Nanobody replacements against an Eggerthellaceae minor capsid protein

The target was a minor capsid protein from Eggerthellaceae, possibly one domain of it: MIPPIPISVRTSSIRVRKPVESDFGGEYGEPETIENVRFEGVSAMVRDEYRLVDGAKGLLWVDATSKGAFAIPEGSLVSVDGGEWLTAASVAPFKGFGTRIHHWEIQLS

The starting nanobody, numbered sequentially like the target, was: DVQLQESGGGLVQAGGSLRLSCAASGSTSNIIRMGWWRQAPGKEREFVARITMFGGIMLADSVKGRFTISIDSAENTLALQMNRLKPEDTAVYYCFASSNKQYWGQGTQVTVSS

All structures and binding effects were computed, not measured.

The I32D+F54G+N100S variant was a far weaker predicted binder than the starting design, the first baseline. These replacements removed CDR1 packing against target P6 and R38, a CDR2 ring lying against target I2, I5, W61, H102 and H103, and a CDR3 amide bonded to the target's S8 backbone. No reliable pose emerged, plausibly because so much hydrophobic surface was lost.

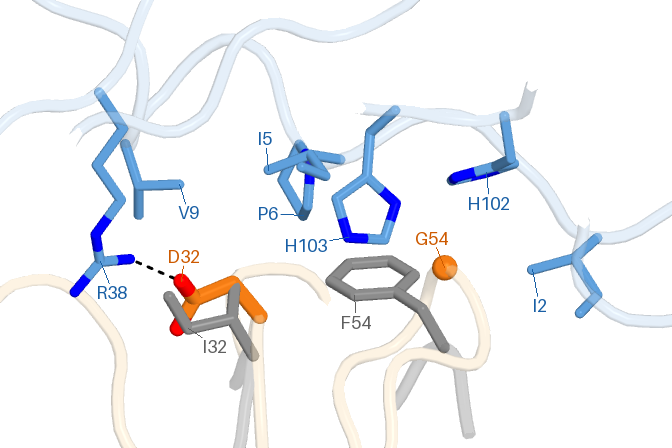
F54G and I32D near target I2, I5, P6 and R38, with old side chains gray, new ones orange and target residues blue. Only one of the repeated predictions is pictured each time, with dashes for its possible hydrogen bonds; a bond that most other predictions lack is treated as absent in the text.

The design with R50Y+F54I+F96W was expected to bind far less avidly than the baseline. Binder R50 in CDR2 had hydrogen-bonded to the target's E49 backbone, while F96 in CDR3 had rested on target M45 and E49. The new rings may have crowded that region, but the pose was too uncertain to tell.

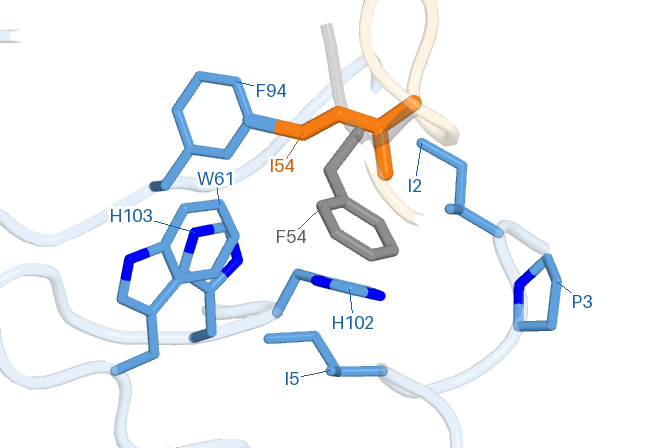
F54I near target I2, I5, W61 and H103.

M53G in CDR2 reduced predicted binding. Both methionine and glycine only grazed target I2, so the local contacts explained little, although framework W37 lost its packing against target D48.

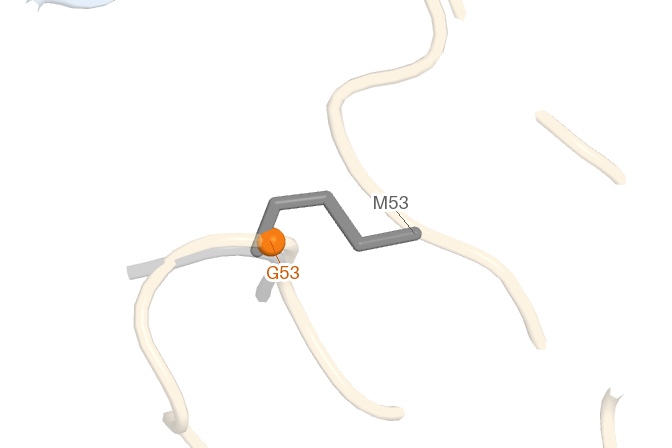
M53G, with no target residue close enough to draw.

T52R+G56M+N100D made the modelled binder stick far less tightly. In CDR2, T52 had skimmed target Y50, W61 and E105, and G56 had skimmed target F94. Long side chains may not have fitted there, but the design could not be placed reliably and no replacement could be singled out.

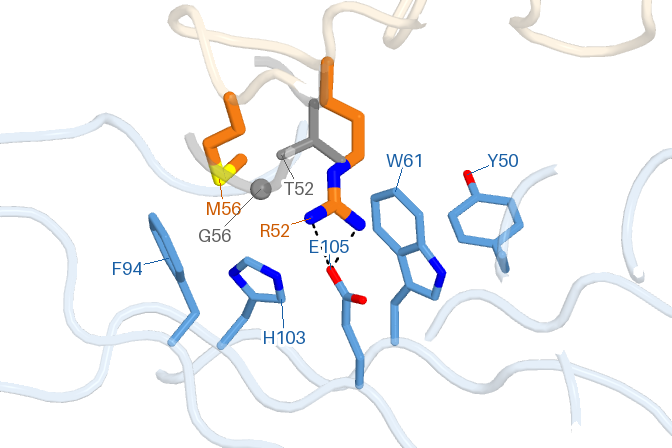
T52R and G56M near target Y50, W61, F94 and E105.

L59F was predicted to come out about level with the baseline and was not kept. This CDR2 position hydrogen-bonded to target R51 through its backbone before and after, which probably made the side chain unimportant.

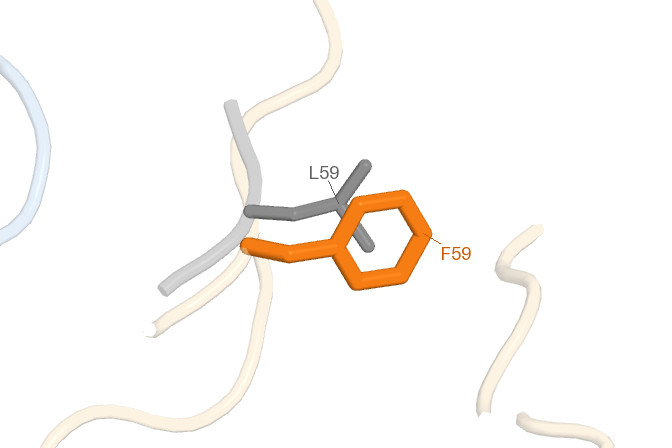
L59F, with no target residue within drawing range.

R50G+G56Q+F96Y gave a predicted affinity loss. Binder Q56 reached target F94 and hydrogen-bonded to E105, and binder Y96 added a hydrogen bond to target E49. However, glycine lost the arginine's hold on target E49 and Y50, and binder M58 shifted from target R51 to Y50. The missing arginine seemed to outweigh the new bonds.

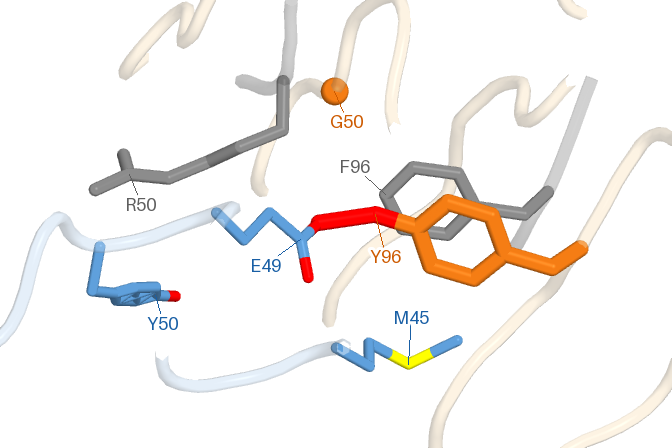
F96Y and R50G near target M45, E49 and Y50.

The N30M+R50H+F54I variant was a roughly equivalent binder in prediction, so the baseline stayed. Histidine still packed against target E49 and Y50 and hydrogen-bonded to E49, while isoleucine met target I2, F94, H102 and H103. Hydrogen bonds to target S8 disappeared, but binder R33 gained one to target Y50. Histidine and isoleucine may have preserved enough of the original chemistry for gains and losses to balance.

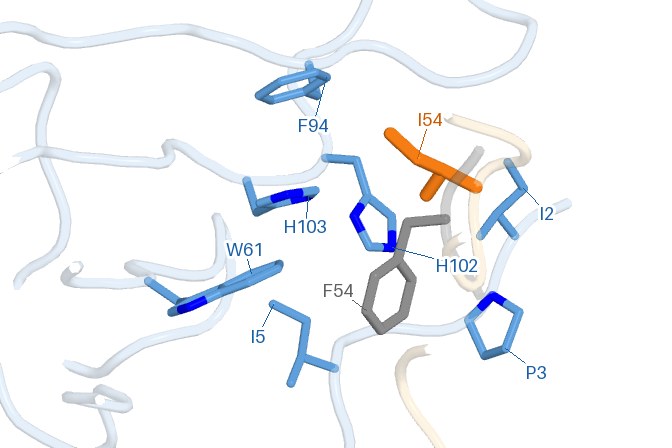
F54I beside target I2, F94, H102 and H103.

With N30V+R50L+F54S, the binder was expected to hold the target far less avidly, and no dependable pose was found. Unlike histidine, leucine offered no side-chain hydrogen bond to target E49, and serine offered little to the hydrophobic patch around target I2. Either could explain the contrast with the previous design.

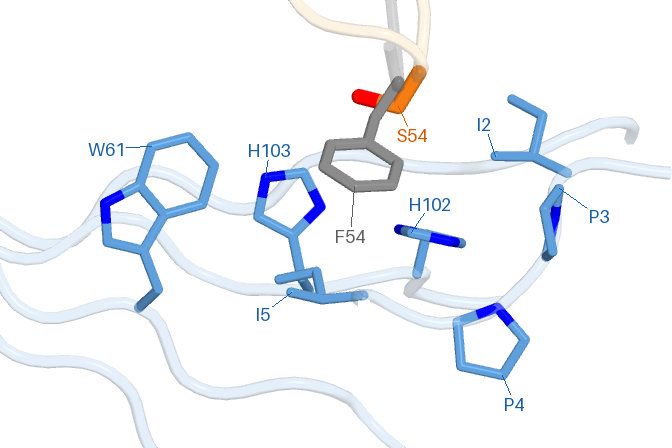
F54S laid onto the earlier pose, near target I2, I5, W61 and H103.

T52S boosted predicted binding and became the baseline. Threonine had only brushed target Y50, W61 and E105, and serine made no lasting contact. Binder F54 lost packing against target W61 and H103, and binder N100 lost its bond to target S8, so the contacts did not explain the gain. Removing a methyl group may have eased the loop's fit.

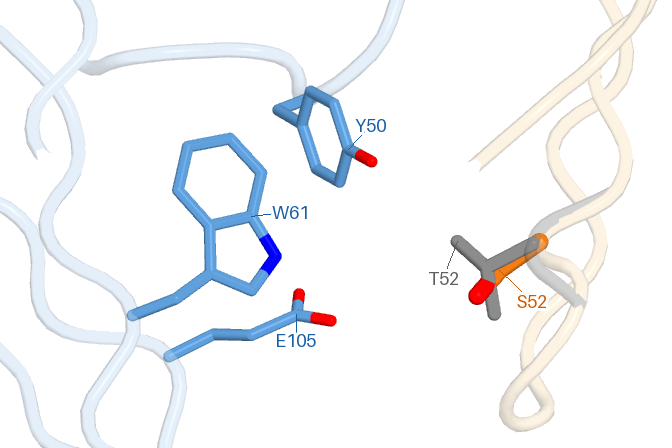
T52S near target Y50, W61 and E105.

N30S+R33Y+N100G was predicted to make the binder stick far less tightly than the new baseline. R33 in CDR1 had formed salt bridges with target E40 and E49. Tyrosine instead met target W61 and E105 in a different pose, with little contact from the other replacements, suggesting that the salt bridges had helped orient the binder.

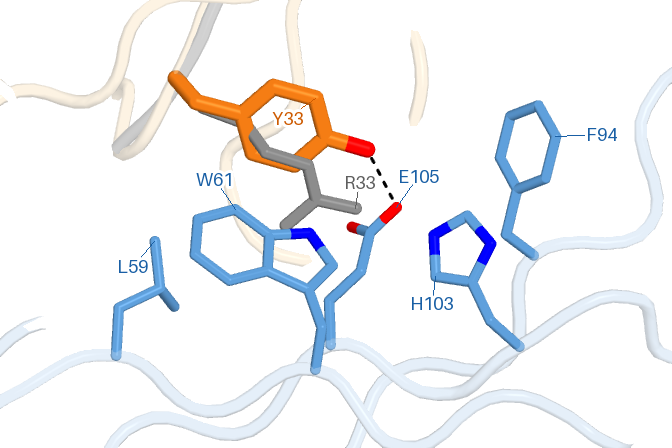
R33Y near target W61 and E105, with the old binder laid onto the new pose.

F54Y+G56T+Q102R came out ahead in the predictions and was carried forward. Binder R102 in CDR3 kept the packing against target M45 and added a salt bridge to E49, which binder W37 now packed against too. Threonine gave position 56 a side chain to rest on target F94, and tyrosine covered target I2, I5, H102 and H103. Both charge pairing and fuller packing may have helped, but their contributions were not separated.

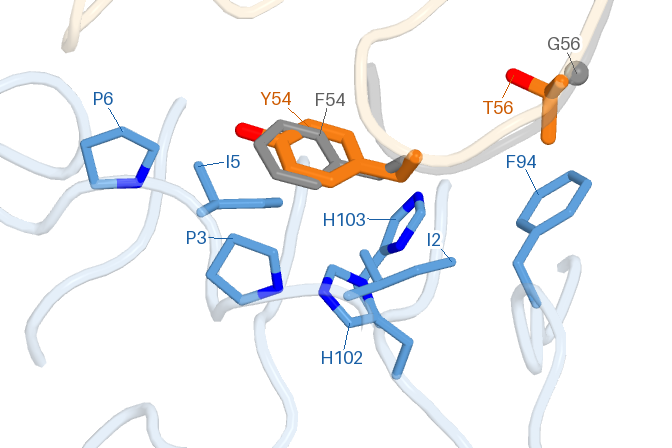
F54Y and G56T near target I2, I5, F94, H102 and H103.

R33K+R50G+S99E brought a large predicted affinity loss, with no trustworthy pose. It removed both arginines that had engaged target E49 and Y50. Lysine kept the charge but not the broad hydrogen-bonding group, and glutamate, replacing a CDR3 serine whose backbone bonded to target R38, may have been unwelcome near the target's acidic residues.

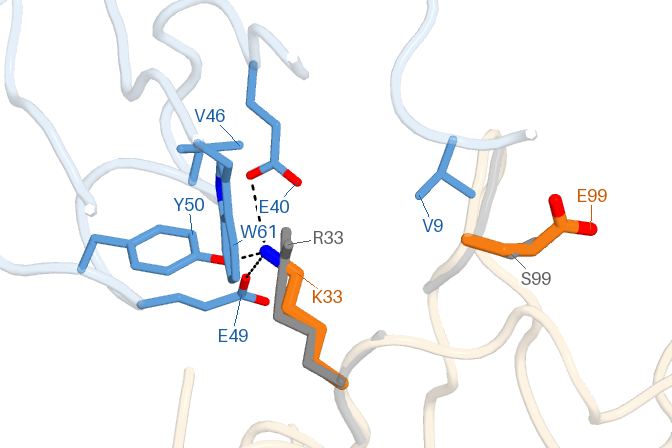
R33K and S99E near target V9, E40, E49 and Y50.

The M53G variant, set against the current baseline, was a stronger predicted binder and was kept. Neither residue at 53 contacted the target steadily, but neighbouring Y54 gained hydrogen bonds to target W61 and E105 and traded packing on target H102 for F94. Glycine's flexibility probably let the tyrosine hydroxyl reach these partners. The starting design, where the same replacement had hurt, lacked that hydroxyl, though it also differed elsewhere.

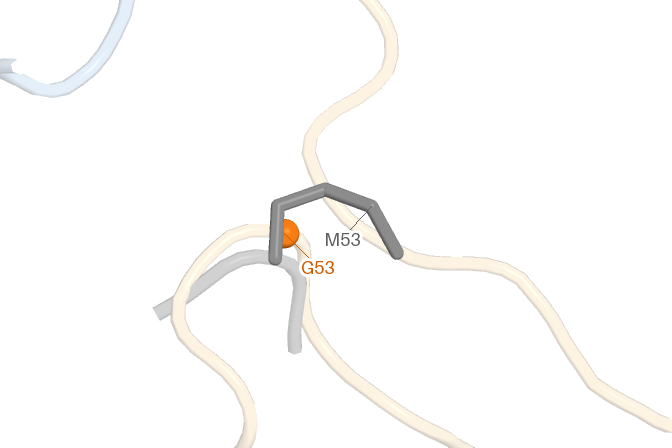
M53G, with no target residue near enough to show.

The design with R50G alone was expected to bind far less avidly than this baseline. The hydrogen bond to the target's E49 backbone and the packing on E49 and Y50 vanished. Binder Y54 also lost its hydrogen bonds and W37 its packing on target D48, suggesting that the arginine supported the surrounding interface too.

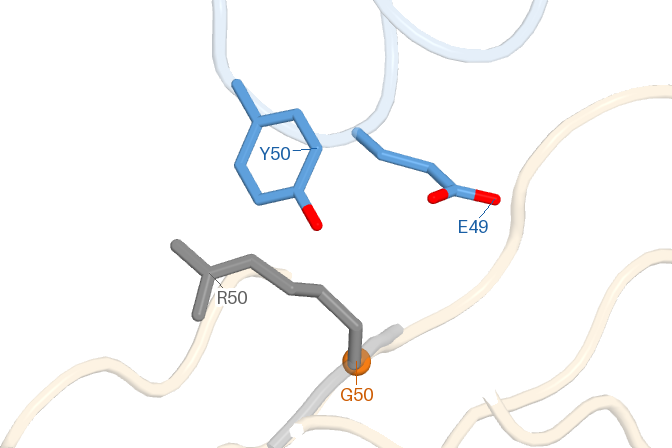
R50G beside target E49 and Y50.

R33L+Y54F+F96L sharply reduced predicted binding and left the pose unresolved. It removed the charge paired with target E40 and E49, the hydroxyl bonded to target W61 and E105, and a ring against target E49. Nonpolar replacements presumably served these polar partners poorly.

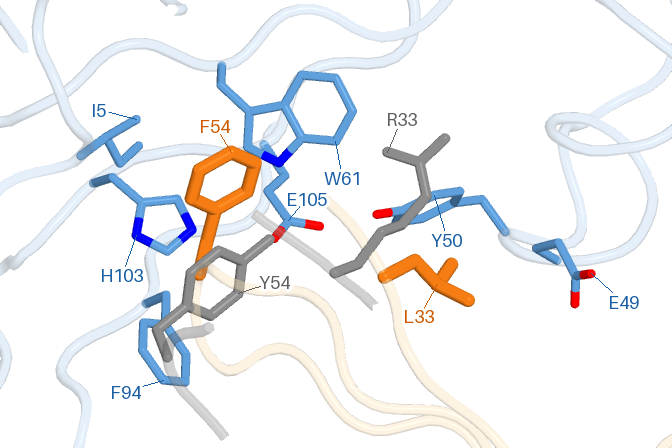
Y54F and R33L near target E49, Y50, W61 and E105.

R50G+Y54R+F96V made the modelled binder stick far less tightly, with no credible placement. R50G had been very costly alone, so the effects of putting a charge against target I5 and F94, or a smaller side chain against target E49, remained unknown.

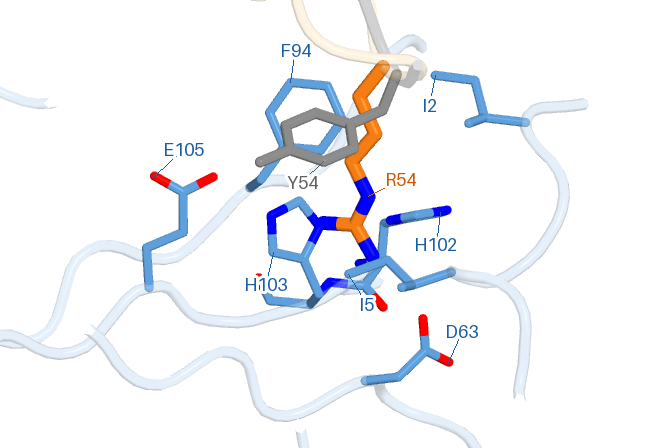
Y54R laid onto the earlier pose, near target I5, F94, H103 and E105.

S99R was predicted to fall far behind the baseline. Serine had bonded to target R38 through its backbone, which arginine could in principle also do. Bulk near target V9 or repulsion from R38 may have interfered, but no reliable pose was available to check.

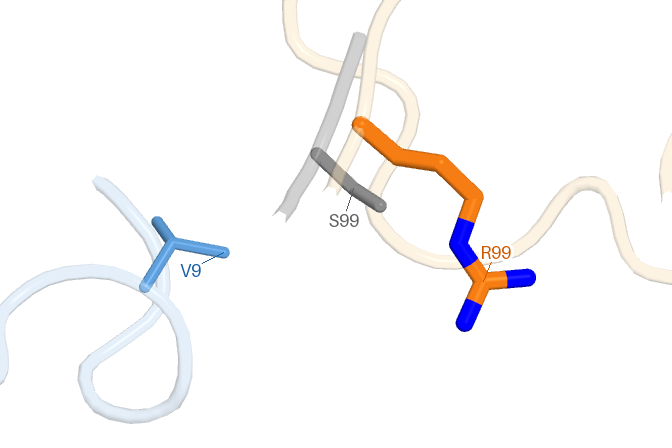
S99R near target V9.

The best design carried T52S+M53G+F54Y+G56T+Q102R, had a confidently modelled interface and was predicted to bind far better than the start: DVQLQESGGGLVQAGGSLRLSCAASGSTSNIIRMGWWRQAPGKEREFVARISGYGTIMLADSVKGRFTISIDSAENTLALQMNRLKPEDTAVYYCFASSNKRYWGQGTQVTVSS

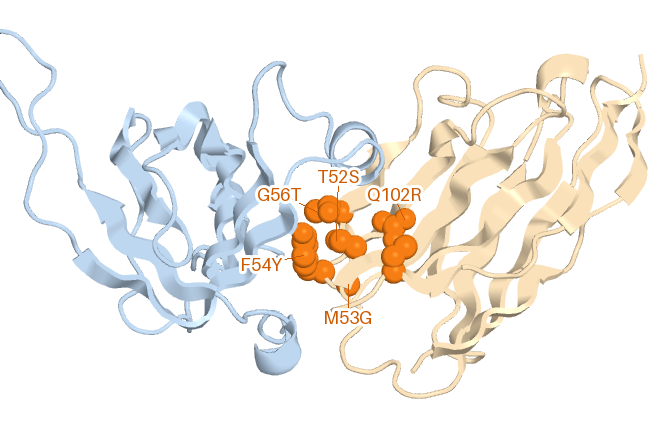
The final complex, with the target pale blue, the binder pale orange and the changed side chains as orange spheres.

The predictions favored positive charge and hydrogen-bond donors around target E40 and E49, supplied by binder R33, R50 and R102. The evidence was most direct for R50, where histidine was tolerated in one combination. In CDR2 they favored serine at 52 and, in the later background, glycine at 53 beside a tyrosine at 54 that reached target W61 and E105, along with threonine at 56 against target F94. Binder aromatics W37, F47, F96 and W104 covered the target helix bearing M45, D48 and E49, and binder D61 paired with target R51, though of these only F96 was varied. The predictions argued against glycine at 50 and arginine at 99 and, from combined replacements only, against losing R33 or putting a tiny residue at 54.